Substitutions in a nanobody directed at ribosomal protein bS6

The target was small ribosomal subunit protein bS6 from Synergistota.

Target sequence: MRPYEMLVLMSAELEDHKEEIEKIEEVLTGLEGEIVKTDAWGRKRLAYPIDKKTEGFYALFTFKLSPDQLGELNRVLGLRPNVYRQMVIRLDEK

Starting nanobody, numbered sequentially rather than by an antibody scheme: EVQLVESGGGLVQPGGSLRLSCAASGRLSGIKATAWFRQAPGQEREFVAGIVWLYGIRLYADSVRGRFTNSRDNSKNTLYLQMNSLRAEDTAVYYCAAFRFLSDIQSGGRGDYIYWGQGTLVTVSS

Predicted complex (target, then binder):
């Protein structure tokens, strides 16, 4: 397993961003990932509109996952209607 | 490597304004974010404001929100910190930092993956 961080941009229009965060954590653990930390960064104005929205909600997930599971992680998160973008960074790369 | 050079510090009265600049150069391809930190004498270095480069996300410490504005000029690889309504407690050496990992932005992380400038002194005094 390798250490990663993932920044997720989700809809600012959710009533309960904690619920969406928990669902993303369930995706990670369902792929046999280990969650180290989750940081809700909160609502932020977007630098440019996405689907005419000018705000988004950001959360940063720090986790360990097998590299073989990254494709499935990205695929499953891409199916979630409230997840607009994700960016995964491998923490042990220079 | 990556070099960061701060400028714009100085002496200012309470309620005044200053604009700090940070020129970034070198191998920037692995850099994901930049931030301003500050350190007052006898205190730990603390996060002030940050920018995640890919999405242009701006982050601020609660103590400066509404008074400070950070920005990035992508064409010049230059970061700015506009500081308004300055207070005595804003007195510190201000550092620019560049980050390979987003989790390090607000904490200042481990030095092995963070590039720091030499700092610029801001003194707020009547």
């Amino acid at each position: 397993m390798r250490p990663y961080e993932m920044l997720v941009l989700m809809s600012a229009e959710l009533e309960d961003h904690k619920e969406e965060i928990e669902k993303i954590e369930e995706v990670l653990t369902g792929l046999e990932g280990e969650i180290v930390k989750t940081d809700a960064w909160g609502r932020k104005r977007l630098a440019y509109p996405i689907d005419k929205k000018t705000e988004g909600f950001y959360a940063l997930f720090t986790f360990k996952l097998s590299p073989d599971q990254l494709g499935e992680l990205n695929r499953v998160l891409g199916l979630r209607p409230n997840v607009y973008r994700q960016m995964v960074i491998r923490l042990d790369e220079k | 490597e990556v070099q960061l050079v701060e400028s714009g510090g100085g002496l200012v009265q309470p309620g005044g304004s200053l604009r700090l600049s940070c020129a970034a150069s070198g191998r920037l391809s692995g850099i994901k974010a930049t931030a301003w930190f500050r350190q007052a004498p006898g205190q730990e270095r603390e996060f002030v404001a940050g920018i995640v480069w890919l999405y242009g996300i701006r982050l601020y410490a609660d103590s400066v929100r509404g008074r400070f504005t950070n920005s990035r000029d992508n064409s010049k690889n230059t970061l700015y910190l506009q500081m308004n309504s300055l207070r005595a407690e804003d007195t510190a050496v201000y550092y620019c930092a560049a980050f390979r990992f987003l989790s390090d932005i607000q904490s200042g992380g481990r030095g092995d993956y963070i590039y720091w400038g030499q700092g610029t002194l801001v003194t707020v005094s009547s």

Every structure and every change in binding described here was computed, and none was measured.

The first mutant carried L54F in CDR2, where the nanobody's leucine lay against M87 of the target. Predicted affinity was essentially unchanged, and the parent was kept. Phenylalanine rested on the same methionine, so the larger ring apparently added nothing useful.

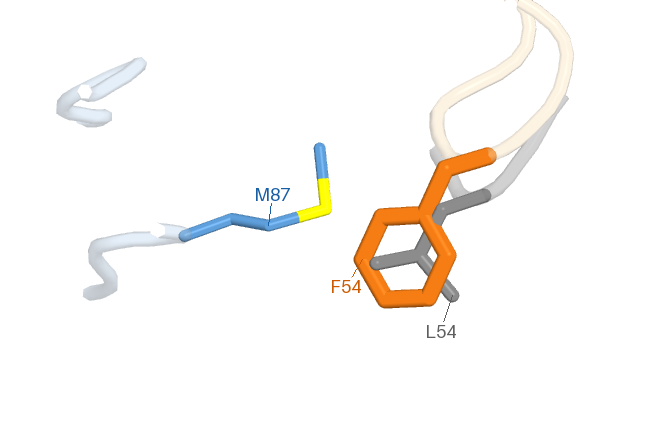
L54F is shown beside M87, with the old side chain gray, the new one orange and the target's residues blue. In every panel, a dashed line is a polar contact in that particular model; only those that persist from model to model count as bonds in the text.

In CDR1, K32R replaced a lysine that packed against the target's I89. The mutant ranked higher and became the parent. Arginine also lay on I89. Its flat guanidinium group may cover a nonpolar surface better than an amine does, but the contacts alone did not explain the gain.

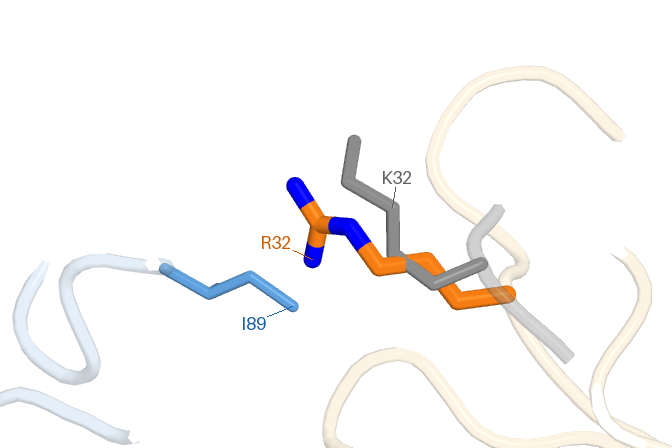
K32R is shown with target I89.

Y55G and R58T were made together in CDR2. The tyrosine only grazed target A47, Y48, Y58 and R85, while the arginine formed a backbone hydrogen bond with target K44. The pair was predicted to boost binding and was carried forward. G55 hydrogen-bonded through its backbone to Y48 and to the main chain of A47, and T58 hardly reached K44. The nanobody's L54 gained packing on L7 and a backbone hydrogen bond to Y58, and R32 reached M87, although L102 lost packing on target E5 and W41. Removing the ring probably let CDR2 settle closer, but the two substitutions were not tested separately.

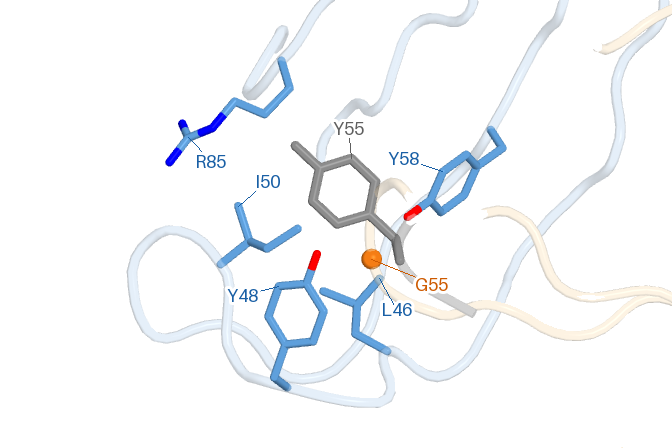
Y55G is shown with target L46, Y48, I50, Y58 and R85.

V52A shortened a CDR2 valine that sat against the target's W41. Predicted affinity fell sharply, and the parent stayed. The mutant could not be placed on the target with confidence. The valine's branched side chain may have been needed to cover the tryptophan or to brace the loop.

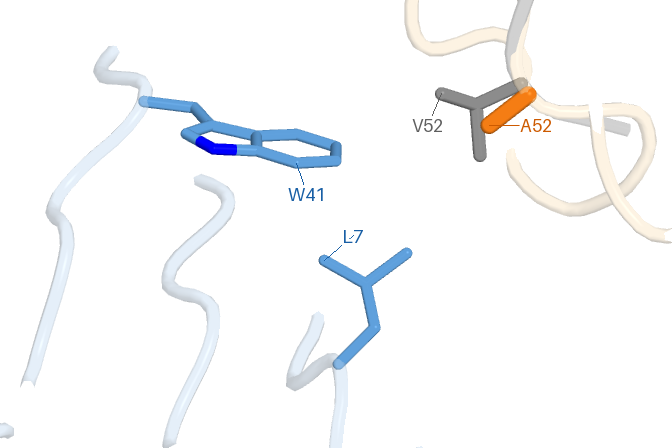
V52A is shown near target L7 and W41, with the mutant laid onto the parent's pose.

The next mutant combined W53F in CDR2 with F101A in CDR3. The tryptophan had a backbone hydrogen bond with target Y48, and the phenylalanine packed on target I89 and L91. This mutant was superior by the score and became the parent. F53 merely brushed Y48, and A101 scarcely touched E5 and L91. Elsewhere the nanobody's D104 formed a salt bridge with K37, L54 packed on Y58 and L102 regained W41, while L59 left W41 and Y113 left K94. Smaller side chains may have let the loops seat better, though neither substitution could be credited alone.

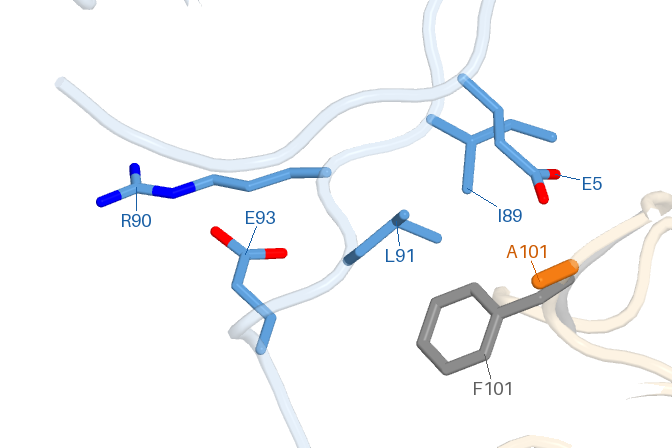
F101A is shown with target E5, I89, R90, L91 and E93.

G55Q put a side chain on the glycine whose backbone bonded to target A47 and Y48. It was expected to hurt binding badly and was discarded. Glutamine packed on L7 and Y58 in place of those bonds, and the pose shifted. Although the nanobody's S103 gained a backbone hydrogen bond with K37, R32 lost M87, and L54 lost both L7 and its hydrogen bond to Y58. A side chain here seemed to prevent the close approach of CDR2.

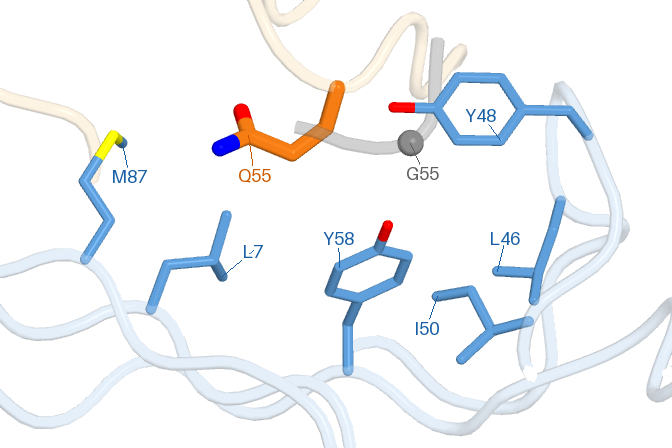
G55Q is shown with target L7, L46, Y48, I50, Y58 and M87.

V52Y was paired with Y113V in CDR3. The valine touched target W41, and the tyrosine lay on target L91 and hydrogen-bonded to its backbone. The mutant ranked far below the parent, which was retained. No reliable pose emerged. A ring at 52 may have been too bulky, and valine at 113 had no hydroxyl to offer, but their shares of the loss were unknown.

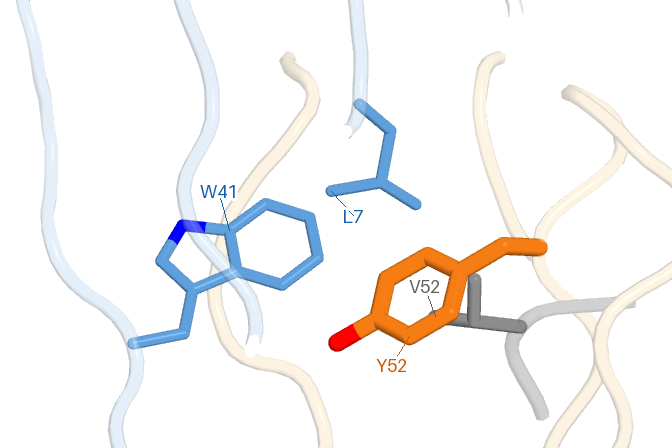
V52Y is shown with target L7 and W41.

R27Y changed a CDR1 residue with no lasting target contact, and the accompanying G55R replaced the glycine bonded to target A47 and Y48. Together they were predicted to diminish binding greatly and were not kept. Y27 likewise found no steady partner. R55 packed on I50 but brought its positive charge near the target's R85. The nanobody's L59 regained W41, while R32 and L54 lost the same contacts as with glutamine. Bulk at 55 was the likely cause, perhaps aggravated by repulsion.

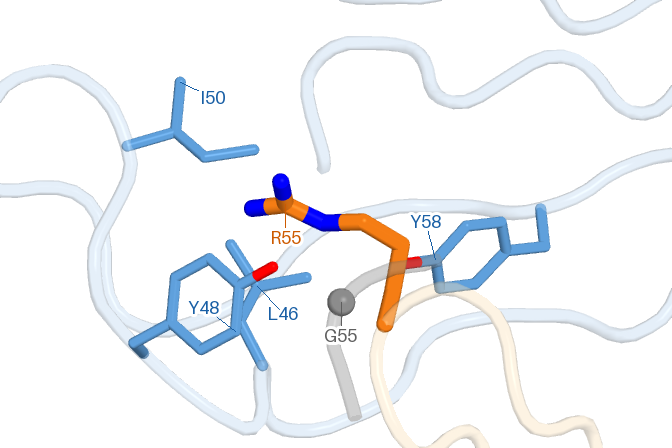
G55R is shown with target L46, Y48, I50 and Y58.

L54I and L59S altered two CDR2 leucines. In this parent L54 packed among target L7, Y58, R85 and M87 and had a backbone hydrogen bond with Y58, whereas L59 only skimmed K44. Predicted affinity dropped steeply, so the parent stood. I54 kept only M87, and S59 remained at the edge of K44. The nanobody's Q106 reached W41, but D104 lost its salt bridge. Isoleucine branches nearer the backbone than leucine and probably fitted this site poorly, although L59S could have contributed.

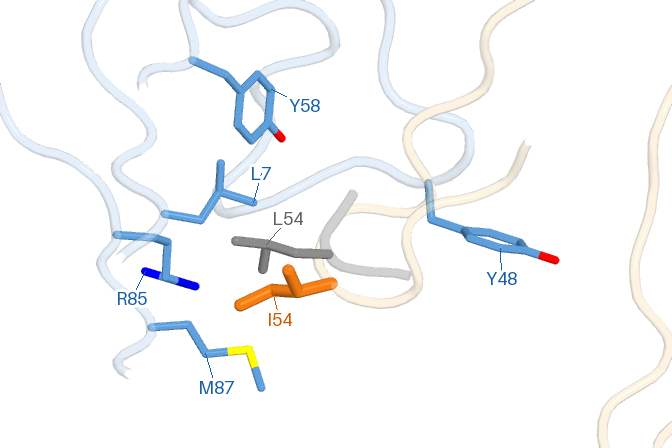
L54I is shown with target L7, Y48, Y58, R85 and M87.

With G55I, a branched hydrocarbon replaced the glycine that bonded to target A47 and Y48. The mutant was much inferior by the score and was set aside. Isoleucine packed on L7 and Y58, as glutamine had, and R32 and L54 again gave up the same contacts. Since polar and nonpolar side chains behaved alike, the difficulty appeared to be one of space or backbone shape.

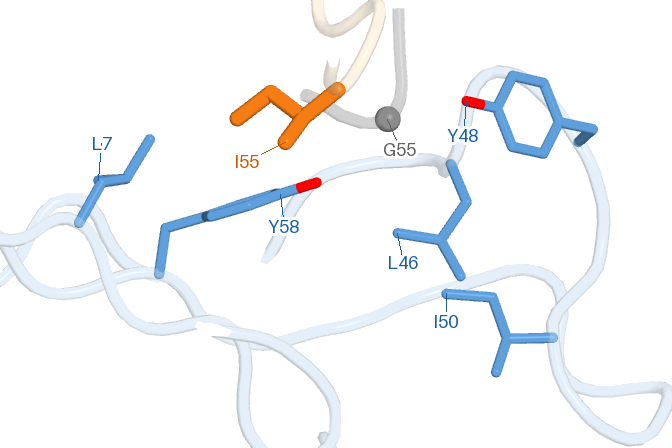
G55I is shown with target L7, L46, Y48, I50 and Y58.

V52A, at the contact with target W41, was then combined with G109N, at a CDR3 position with no steady contact. This mutant ranked far lower and was dropped. A52 still touched W41 and N109 found no partner, but the pose moved. The nanobody's L54 left Y58 and gained I89, R32 lost M87, L59 met W41, and T58 formed a backbone hydrogen bond with K44. The earlier result for V52A alone suggested that the shortened side chain was largely responsible.

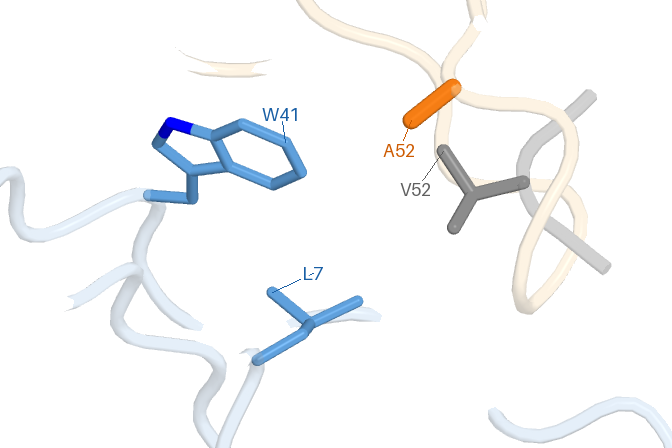
V52A is shown with target L7 and W41.

In CDR3, A101N and L102E were introduced together. The alanine had only marginal contact with target E5 and L91, while the leucine packed among target L7, W41, L60 and I89 and hydrogen-bonded to E5 through its backbone. A large fall in affinity was predicted, and the parent remained. No trustworthy pose was obtained. A carboxylate in a hydrophobic patch, close to the acidic E5, would be costly, which made L102E the likelier cause without clearing A101N.

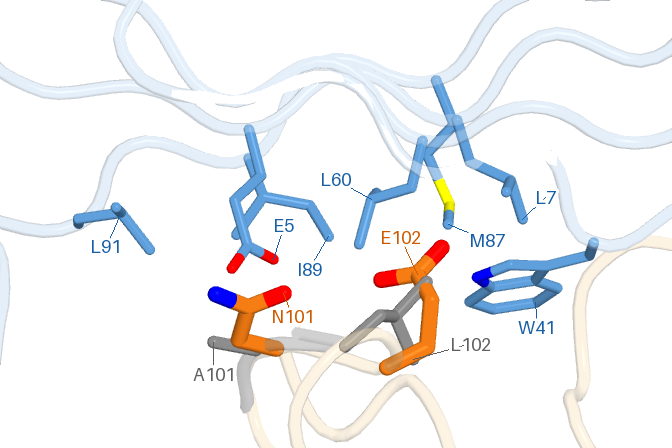
L102E and A101N are shown with target E5, L7, W41, L60, M87, I89 and L91, with the mutant laid onto the parent's pose.

G55Y restored the original tyrosine at the position bonded to target A47 and Y48, and Y113D replaced the ring that packed on and bonded to target L91. The combination was expected to hurt severely and was not adopted. Y55 barely met Y58 and M87, and D113 held no steady contact. R32 and L54 suffered the losses seen with the other side chains at 55. Both substitutions plausibly contributed.

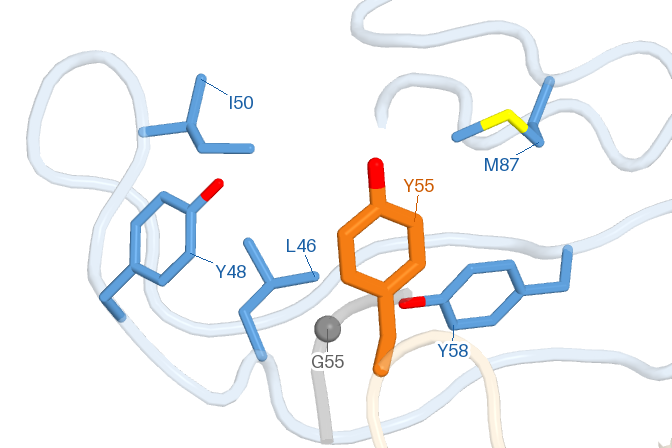
G55Y is shown with target L46, Y48, I50, Y58 and M87.

Another mutant joined V52A, beside target W41, to D104L, which replaced the CDR3 aspartate paired with target K37. Predicted affinity fell a long way, and the parent was kept. A52 stayed on W41 and the nanobody's L59 joined it, but L104 had no stable partner. The lost salt bridge may have mattered, though V52A alone had already been very unfavorable in an earlier parent.

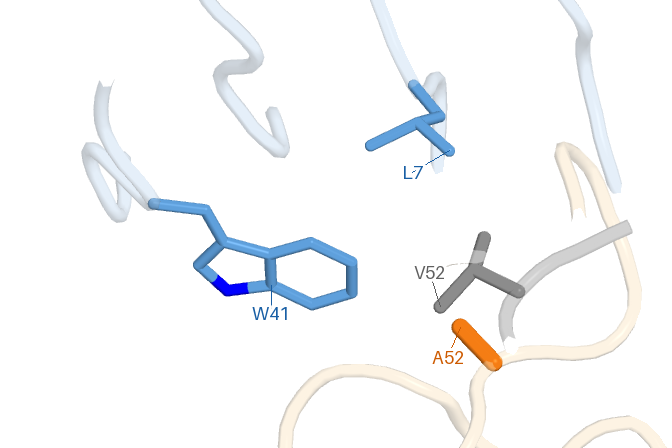
V52A is shown with target L7 and W41.

L54Y and G56V enlarged two CDR2 residues, the leucine nested among target L7, Y58, R85 and M87 and a glycine lightly touching target A47 and Y48. They were predicted to diminish binding markedly and were discarded. Y54 retained only M87, and V56 grazed A47. The nanobody's G55 lost its hydrogen bonds and R32 lost M87, which new contacts from Q106 to D39 and W41 and from S107 to K37 did not offset. Phenylalanine at 54 had been neutral before CDR2 made these close contacts, so either the fit had become stricter or valine disturbed the loop.

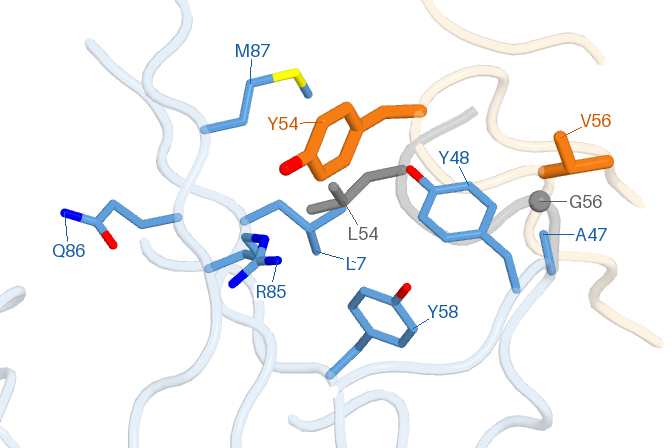
L54Y and G56V are shown with target L7, A47, Y48, Y58, R85, Q86 and M87.

F53V replaced a CDR2 ring that scarcely touched target Y48. The mutant ranked lower, and the parent was retained. V53 made a backbone hydrogen bond with Y48 and the nanobody's L59 packed on K44, but D104 lost its bridge to K37. The ring may have supported the loops from within the nanobody, since the local contacts did not account for the loss.

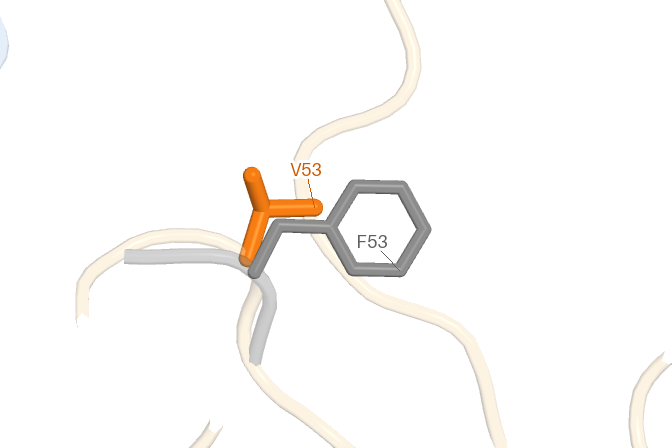
F53V is shown with no target residue near enough to be drawn.

The best design carried K32R, W53F, Y55G, R58T and F101A. It ranked far above the start, and its predicted interface was of moderate confidence.

Final sequence: EVQLVESGGGLVQPGGSLRLSCAASGRLSGIRATAWFRQAPGQEREFVAGIVFLGGITLYADSVRGRFTNSRDNSKNTLYLQMNSLRAEDTAVYYCAAFRALSDIQSGGRGDYIYWGQGTLVTVSS

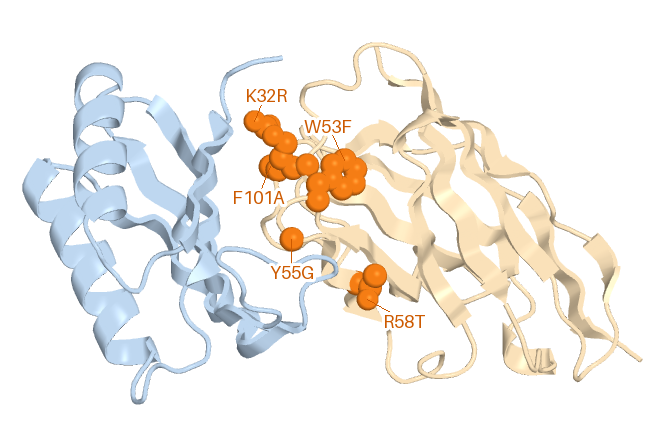
The final complex is shown with the target pale blue, the nanobody pale orange and the side chains that differ from the start as orange spheres.

The predictions favored a nanobody that covered the target's nonpolar strand surface with moderately sized aliphatic side chains: V52 on W41, L54 among L7, Y58, R85 and M87, and L102 among L7, W41, L60 and I89. They favored glycine at 55, whose backbone could bond to the target's A47 and Y48, arginine at 32 over M87 and I89, and phenylalanine over valine at 53. Around this core, the nanobody's Y113 met L91 and D104 paired with K37, though both were varied only alongside other positions. I57 on W41, K44, L46 and Y58, R100 at the backbone of E93, and S103 and R110 at E5 completed the modelled interface but were never varied. The predictions argued most clearly against a side chain at 55 or alanine at 52 and, from paired substitutions only, against a ring at 52, isoleucine or tyrosine at 54, and a negative charge at 102.